# Mutating a nanobody against SdhE

The target is the FAD assembly factor SdhE from Kiloniellaceae, a member of a family that helps attach the flavin cofactor to succinate dehydrogenase.

Target sequence: MTEMTEREKRLKKLNFRADHRGIRELDILVGGFAKQYLEKLSDLELDQFEALMHVPDQQFYAILRRERDIPEQLDCPLLRQMIDYAIQQKTDLR

The site is mostly helical, comprising target R10, L44, D47, Q48, A51, L52, H54, Q59, Q73 and L74, with V55 in a loop. The binder is a nanobody of 114 residues.

Starting sequence: QVQLQESGGGLVQAGGSLRLSCAASGSISDDNAAGWYRQAPGKQREFVAISVGGLINSAGSVKGRFTISRDNAKNTVYLQMNSLEPEDTAVYYCNVRKGSSNYWGQGTQVTVSA

Co-folded model of the target and the binder:
Amino acid sequence: MTEMTEREKRLKKLNFRADHRGIRELDILVGGFAKQYLEKLSDLELDQFEALMHVPDQQFYAILRRERDIPEQLDCPLLRQMIDYAIQQKTDLR
Amino acid sequence: QVQLQESGGGLVQAGGSLRLSCAASGSISDDNAAGWYRQAPGKQREFVAISVGGLINSAGSVKGRFTISRDNAKNTVYLQMNSLEPEDTAVYYCNVRKGSSNYWGQGTQVTVSA
């Protein structure tokens, strides 16, 4: 029997959190990003992704749509990558 | 492999301040996620603040009042808590992630009296 690694367990938890934020449009954007990129992220980037999951949903959605500037404390390459992803995607149902 | 020891908790009057410290037994760097969580009796543990790779985030309920910082030379993470309210009463836990490993301290009690 092959057991999941600690990283694989973490990725599953993070995908679930990304897909269940409570705002449909945000679930699609953040969940979609996670499904496509999370496995490719470094440990540092996964830590930053998890930290970003604590941003309040309305603020996070506004940042991803470039409706609000990135706060300096949250600015990191990962967040900018998520913004790029969101801009390339229209808000879709999953 | 990393042991975390919190200190600085105690009893404080509403409006007061405390600074929590979390000493790590091994080296930590900015790339290691370090954070604070809290748990009040009968409630789920909740996020307070985190610092990782230059990113700093804090819960809305403490934003503007609590500040996470770190001194990597001393392998120590801090939580400065200002304008404390009775609702901040909880056991505060330090968390550090290093590689794939996740470390927790034993917690320090903070009690804010009206």

Numbering runs sequentially along each chain and follows no antibody scheme. All structures and binding effects here are computed, and none is measured. Each round mutates the binder and compares the result with the parent sequence, the best design up to that point.

## Round 1: S58Y/S100G

What does S58Y/S100G do to binding?

Prediction: It strengthens binding. In CDR2, S58 has no stable contact, while Y58 grazes target Q73. CDR3 position 100 makes no lasting contact as serine or glycine. Elsewhere, the backbone of binder V52 gains a hydrogen bond to target Q48, and binder R97 stops packing against target D47. The new bond may help, but neither mutation can be credited alone. Both enter the parent sequence.

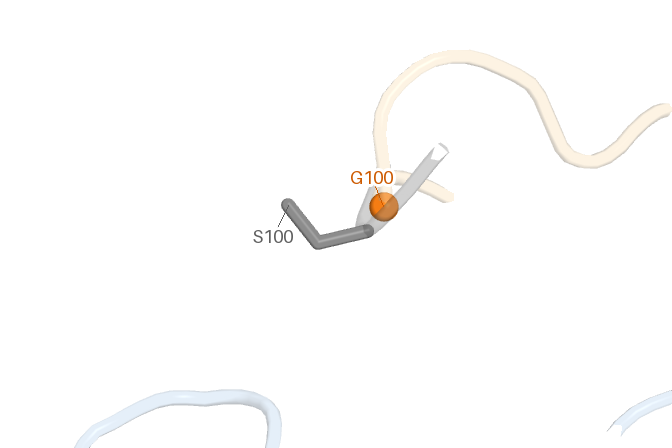
S100G, with no target residue near enough to draw; close-ups show old side chains in gray, new ones in orange and target residues in blue. Only one of the repeated predictions is pictured each time, with dashes for its possible hydrogen bonds; a bond that most other predictions lack is treated as absent in the text.

## Round 2: I50F/V52E

Should I50F/V52E be considered a gain-of-binding variant?

Prediction: No, it loses binding by a wide margin. In the parent's CDR2, I50 rests on target A51, and V52 on target D47 and Q48. The variant cannot be placed reliably. Glutamate might be repelled by D47, and phenylalanine might be too bulky.

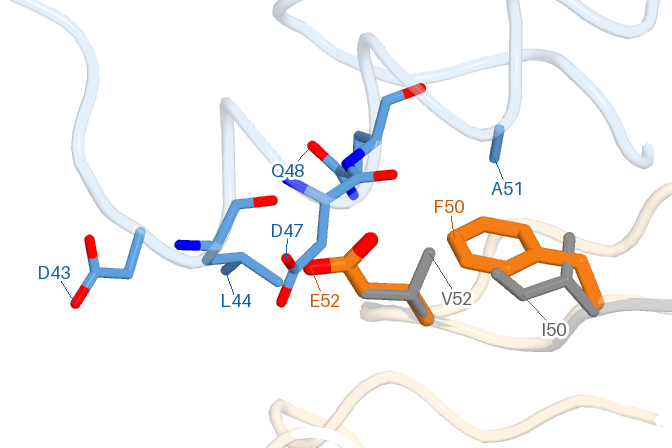
I50F/V52E laid onto the parent's pose, with target D43, L44, D47, Q48 and A51.

## Round 3: G54Q/Y58R

Would you keep the G54Q/Y58R variant or drop it?

Prediction: Drop it; binding suffers badly. In CDR2, G54 only brushes target Q73, whereas Q54 hydrogen-bonds to the backbone of target D75 and lies against C76. R58 skims Q73 as tyrosine does. However, binder G53 loses its backbone hydrogen bond to target Q48, suggesting that the new contacts come with a shifted loop.

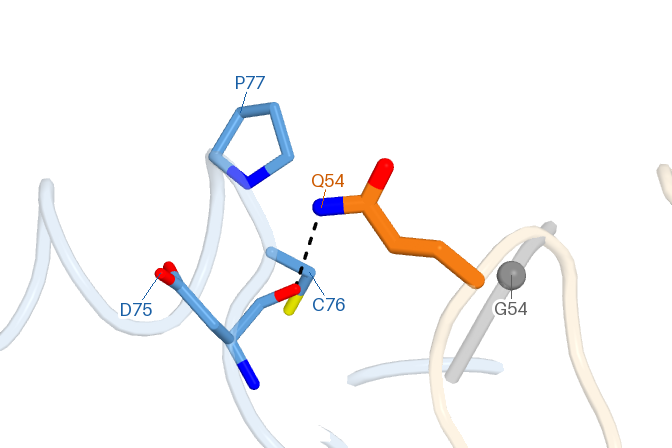
G54Q with target D75, C76 and P77.

## Round 4: L55F

Is L55F a stronger binder, a weaker binder, or no change?

Prediction: A much weaker binder. CDR2 residue L55 nestles against target Q48, L52 and L74. Phenylalanine leaves Q48 and adds A51 and C76. Binder V52 and G53 lose their backbone hydrogen bonds to Q48, and binder I56 stops packing against target Q73. The ring suits a hydrophobic patch chemically, but its size probably displaces the loop.

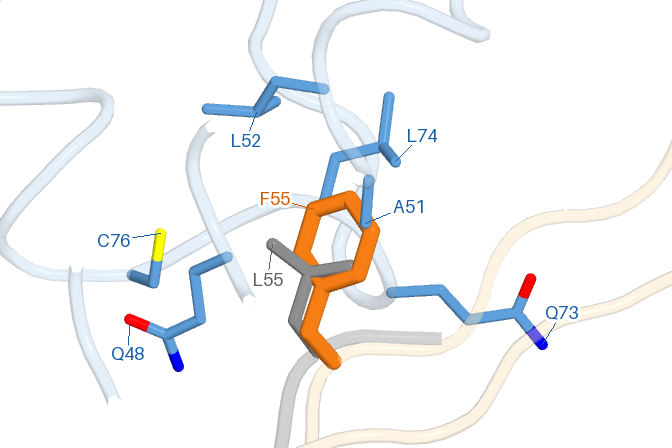
L55F with target Q48, A51, L52, Q73, L74 and C76.

## Round 5: R97P

How does R97P affect binding?

Prediction: It weakens binding sharply. In CDR3, R97 forms a salt bridge with target D47, despite lying against the similarly charged target R10. The proline variant has no dependable placement. Proline cannot form that bridge and may also distort the backbone.

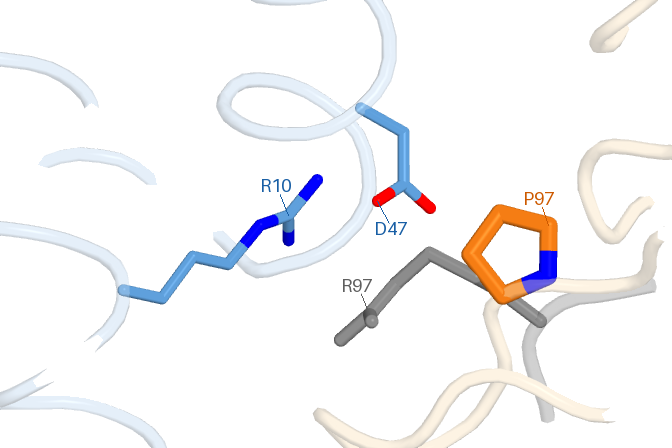
R97P laid onto the parent's pose, with target R10 and D47.

## Round 6: N57V

Does N57V count as a gain-of-binding variant?

Prediction: Yes, it gains binding. CDR2 residue N57 hydrogen-bonds to the backbone of target A51 and touches L74. Valine instead sits against target A51, H54 and V55. A compact nonpolar side chain apparently suits this surface well enough to outweigh the lost bond. V57 joins the parent sequence.

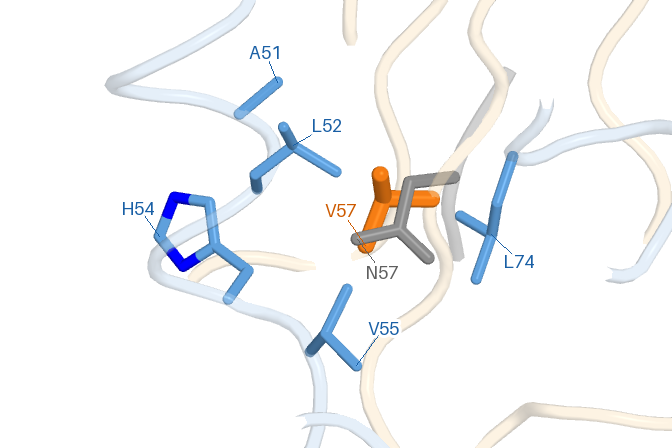
N57V with target A51, L52, H54, V55 and L74.

## Round 7: L55F

With V57 in place, would you keep L55F or drop it?

Prediction: Drop it; binding falls steeply. F55 retains leucine's partners, target Q48, L52 and L74, and adds A51 and C76. Binder V52 replaces binder D31 against target L44, and the V52 and G53 backbone bonds to Q48 disappear again. Broader packing does not seem to compensate for them.

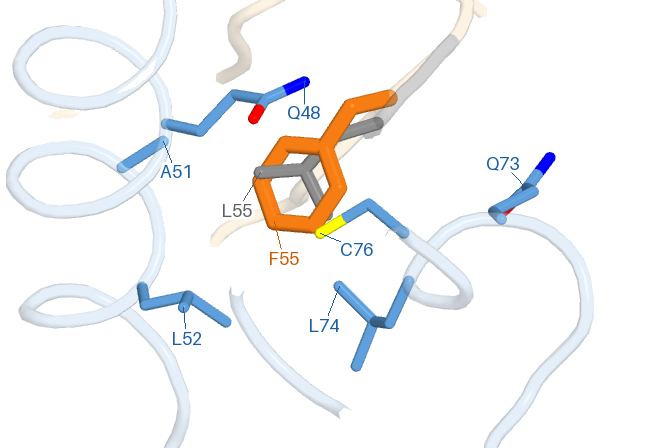
L55F in the V57 background, with target Q48, A51, L52, Q73, L74 and C76.

## Round 8: I50F/R97K

Sort I50F/R97K into a bin: stronger binder, weaker binder, or no change.

Prediction: Weaker binder, by a long way. F50 only grazes target A51, where isoleucine packs. K97 stays near target R10 but pairs with target E50 instead of D47. Keeping the positive charge does not preserve the original salt bridge here, though either mutation could cause the loss.

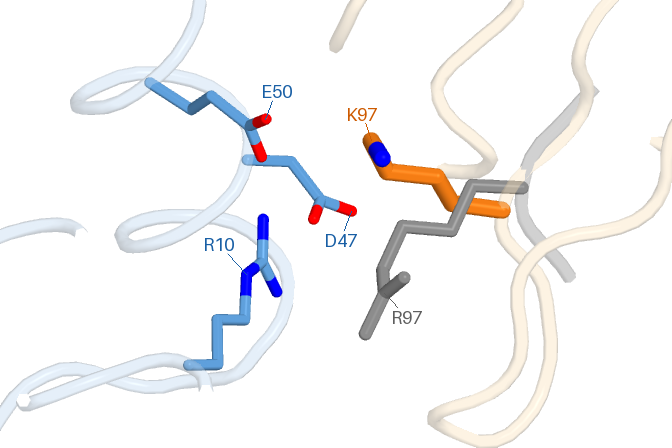
R97K with target R10, D47 and E50.

## Round 9: L55F/I56H

What does L55F/I56H do to binding?

Prediction: It weakens binding greatly. In CDR2, H56 keeps isoleucine's backbone-to-backbone hydrogen bond with target Q73 and also leans on that residue. F55 adds target A51, Q73 and C76 to leucine's contacts. Binder V52 and G53 again lose their bonds to Q48, as with L55F alone, so histidine need not be responsible.

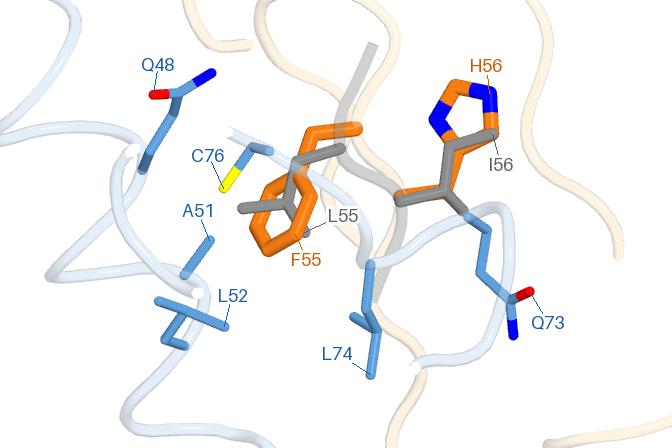
L55F/I56H with target Q48, A51, L52, Q73, L74 and C76.

## Round 10: I56S/Y58S

Should I56S/Y58S be considered a gain-of-binding variant?

Prediction: No, it loses binding. S56 preserves the backbone bond with target Q73, but S58 gives up tyrosine's light contact with target H54 and Q73. Binder K63 gains a hydrogen bond to target Q59, while binder V52 loses its bond to Q48. The smaller side chains may support the loop less well.

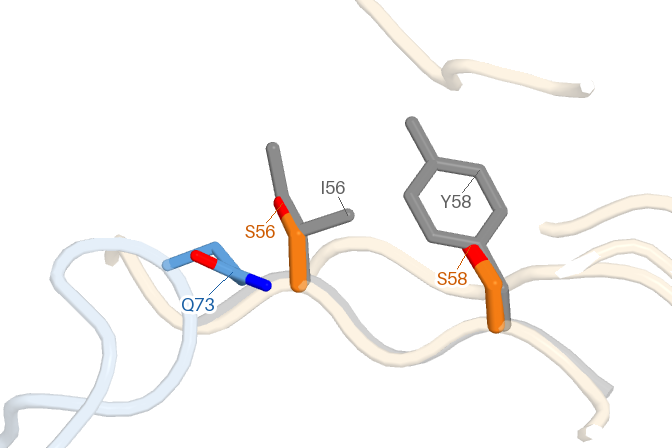
I56S/Y58S with target Q73.

## Round 11: Y58F

Would you keep Y58F or drop it?

Prediction: Either way; binding hardly shifts. Both rings brush target H54 and Q73, so the tyrosine hydroxyl appears dispensable. The parent sequence retains Y58.

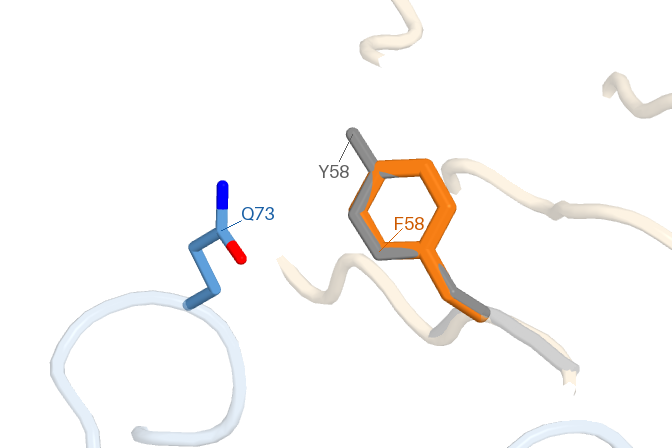
Y58F with target Q73.

## Round 12: G53R/L55F

Where does G53R/L55F belong: stronger binder, weaker binder, or no change?

Prediction: A far weaker binder. The parent's CDR2 meets target Q48 through both the G53 backbone and the L55 side chain. With larger residues at these positions, the binder's placement becomes uncertain. Crowding is plausible, but L55F is already unfavorable alone, so arginine's share is unknown.

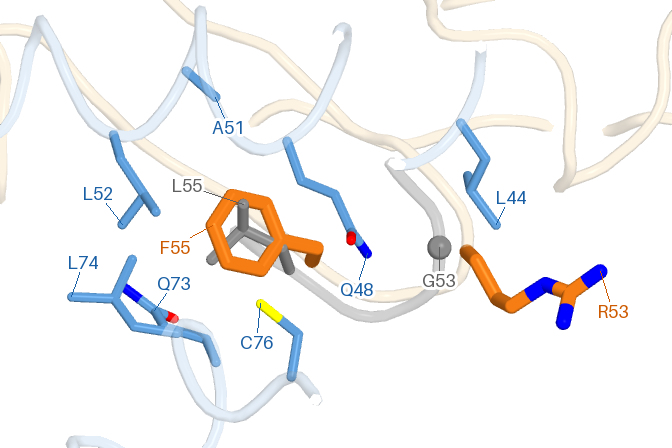
G53R/L55F with target L44, Q48, A51, L52, Q73, L74 and C76.

## Round 13: A33Q/V52M

What effect does A33Q/V52M have on binding?

Prediction: It weakens binding severely. In the parent, CDR1 residue A33 and CDR2 residue V52 both lie against target D47, and V52 also engages Q48. No trustworthy arrangement emerges for the variant. The longer side chains may not fit so near the helix.

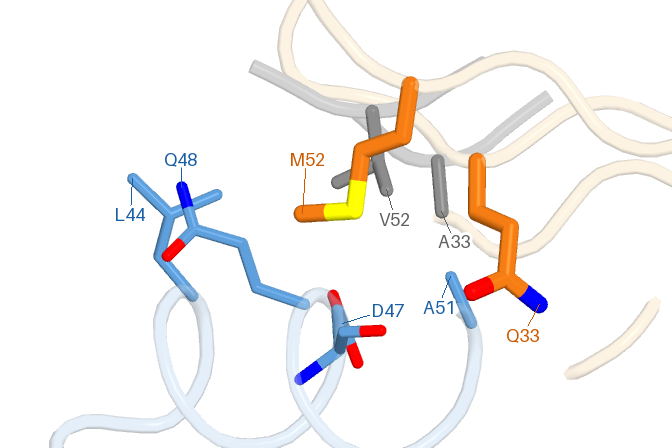
A33Q/V52M with target L44, D47, Q48 and A51.

## Round 14: V57N/R97Y

Is V57N/R97Y a gain-of-binding variant?

Prediction: No, it loses a great deal of binding. The mutations remove the valine that sits on target A51, H54 and V55, and the arginine that pairs with target D47. The variant's position is too uncertain to read new contacts. Undoing the favorable N57V probably contributes.

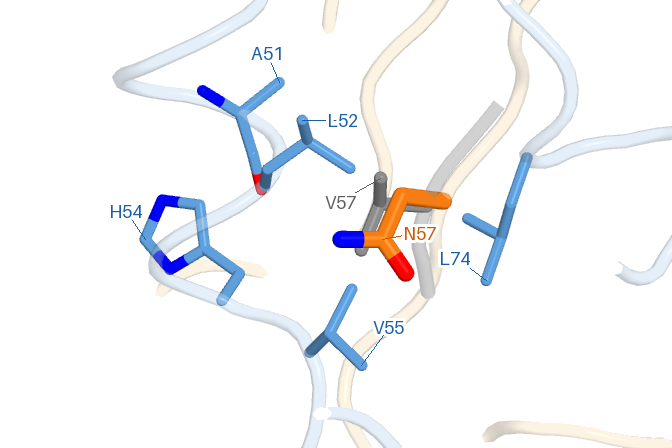
V57N laid onto the parent's pose, with target A51, L52, H54, V55 and L74.

## Round 15: Y58T/R97Y

Would you keep the Y58T/R97Y variant or drop it?

Prediction: Drop it; binding suffers. T58 loses the glancing contact with target H54 and Q73. Y97 lies against target R10 and D47, removing the repulsion but also the salt bridge. The decline is milder than in round 14, so tyrosine can apparently be accommodated here, although its own cost is not isolated.

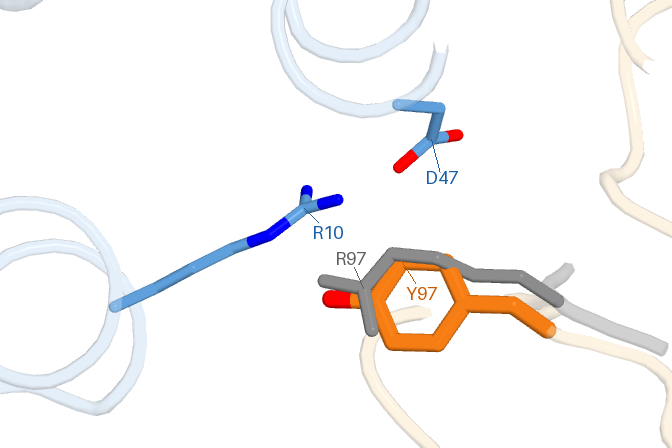
R97Y with target R10 and D47.

## Round 16: G53F

Sort G53F: stronger binder, weaker binder, or no change?

Prediction: A much weaker binder. G53 hydrogen-bonds through its backbone to target Q48, and the phenylalanine variant cannot be positioned convincingly. This spot probably needs glycine's small size or backbone freedom.

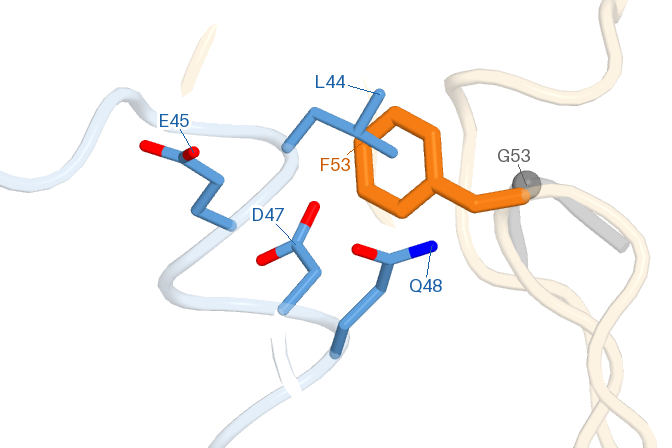
G53F laid onto the parent's pose, with target L44, E45, D47 and Q48.

## The resulting design

The best design overall is N57V/S58Y/S100G, from round 6. Its interface is modelled with confidence, and it is predicted to bind far better than the starting nanobody.

Final sequence: QVQLQESGGGLVQAGGSLRLSCAASGSISDDNAAGWYRQAPGKQREFVAISVGGLIVYAGSVKGRFTISRDNAKNTVYLQMNSLEPEDTAVYYCNVRKGGSNYWGQGTQVTVSA

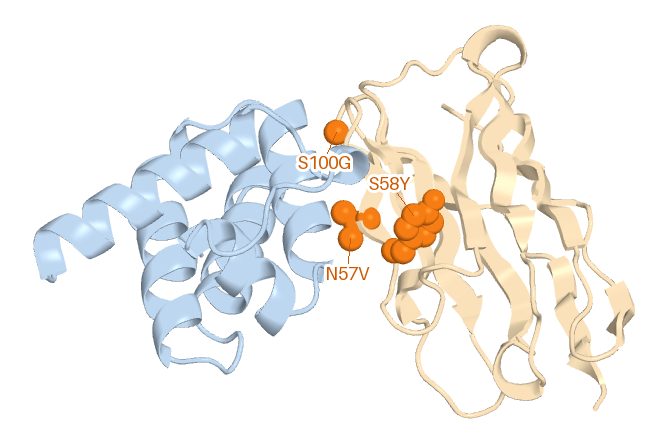
The final complex, with the target in pale blue, the binder in pale orange and side chains that differ from the start as orange spheres.

## What this target wants from a binder

The predictions favor a closely fitted CDR2 with modest nonpolar side chains: I50 on target A51, V52 on D47 and Q48, L55 on Q48, L52 and L74, and V57 on A51, H54 and V55. They also favor glycine at 53 and intact backbone hydrogen bonds from binder V52 and G53 to target Q48. Position 56 bonds to target Q73 through its backbone with every side chain tried, and tyrosine or phenylalanine serves equally at 58.

Outside CDR2, arginine remains the preferred residue at 97, pairing with target D47. Binder D31, A33 and framework F47 complete the interface against target L44, D47 and H54, respectively.

The predictions argue most directly against phenylalanine at 53 or 55 and proline at 97. Larger residues at 33, 50, 52 and 54 also look risky, though they appear only in combinations. Above all, the models disfavor extra contacts that come at the expense of the hydrogen bonds to target Q48.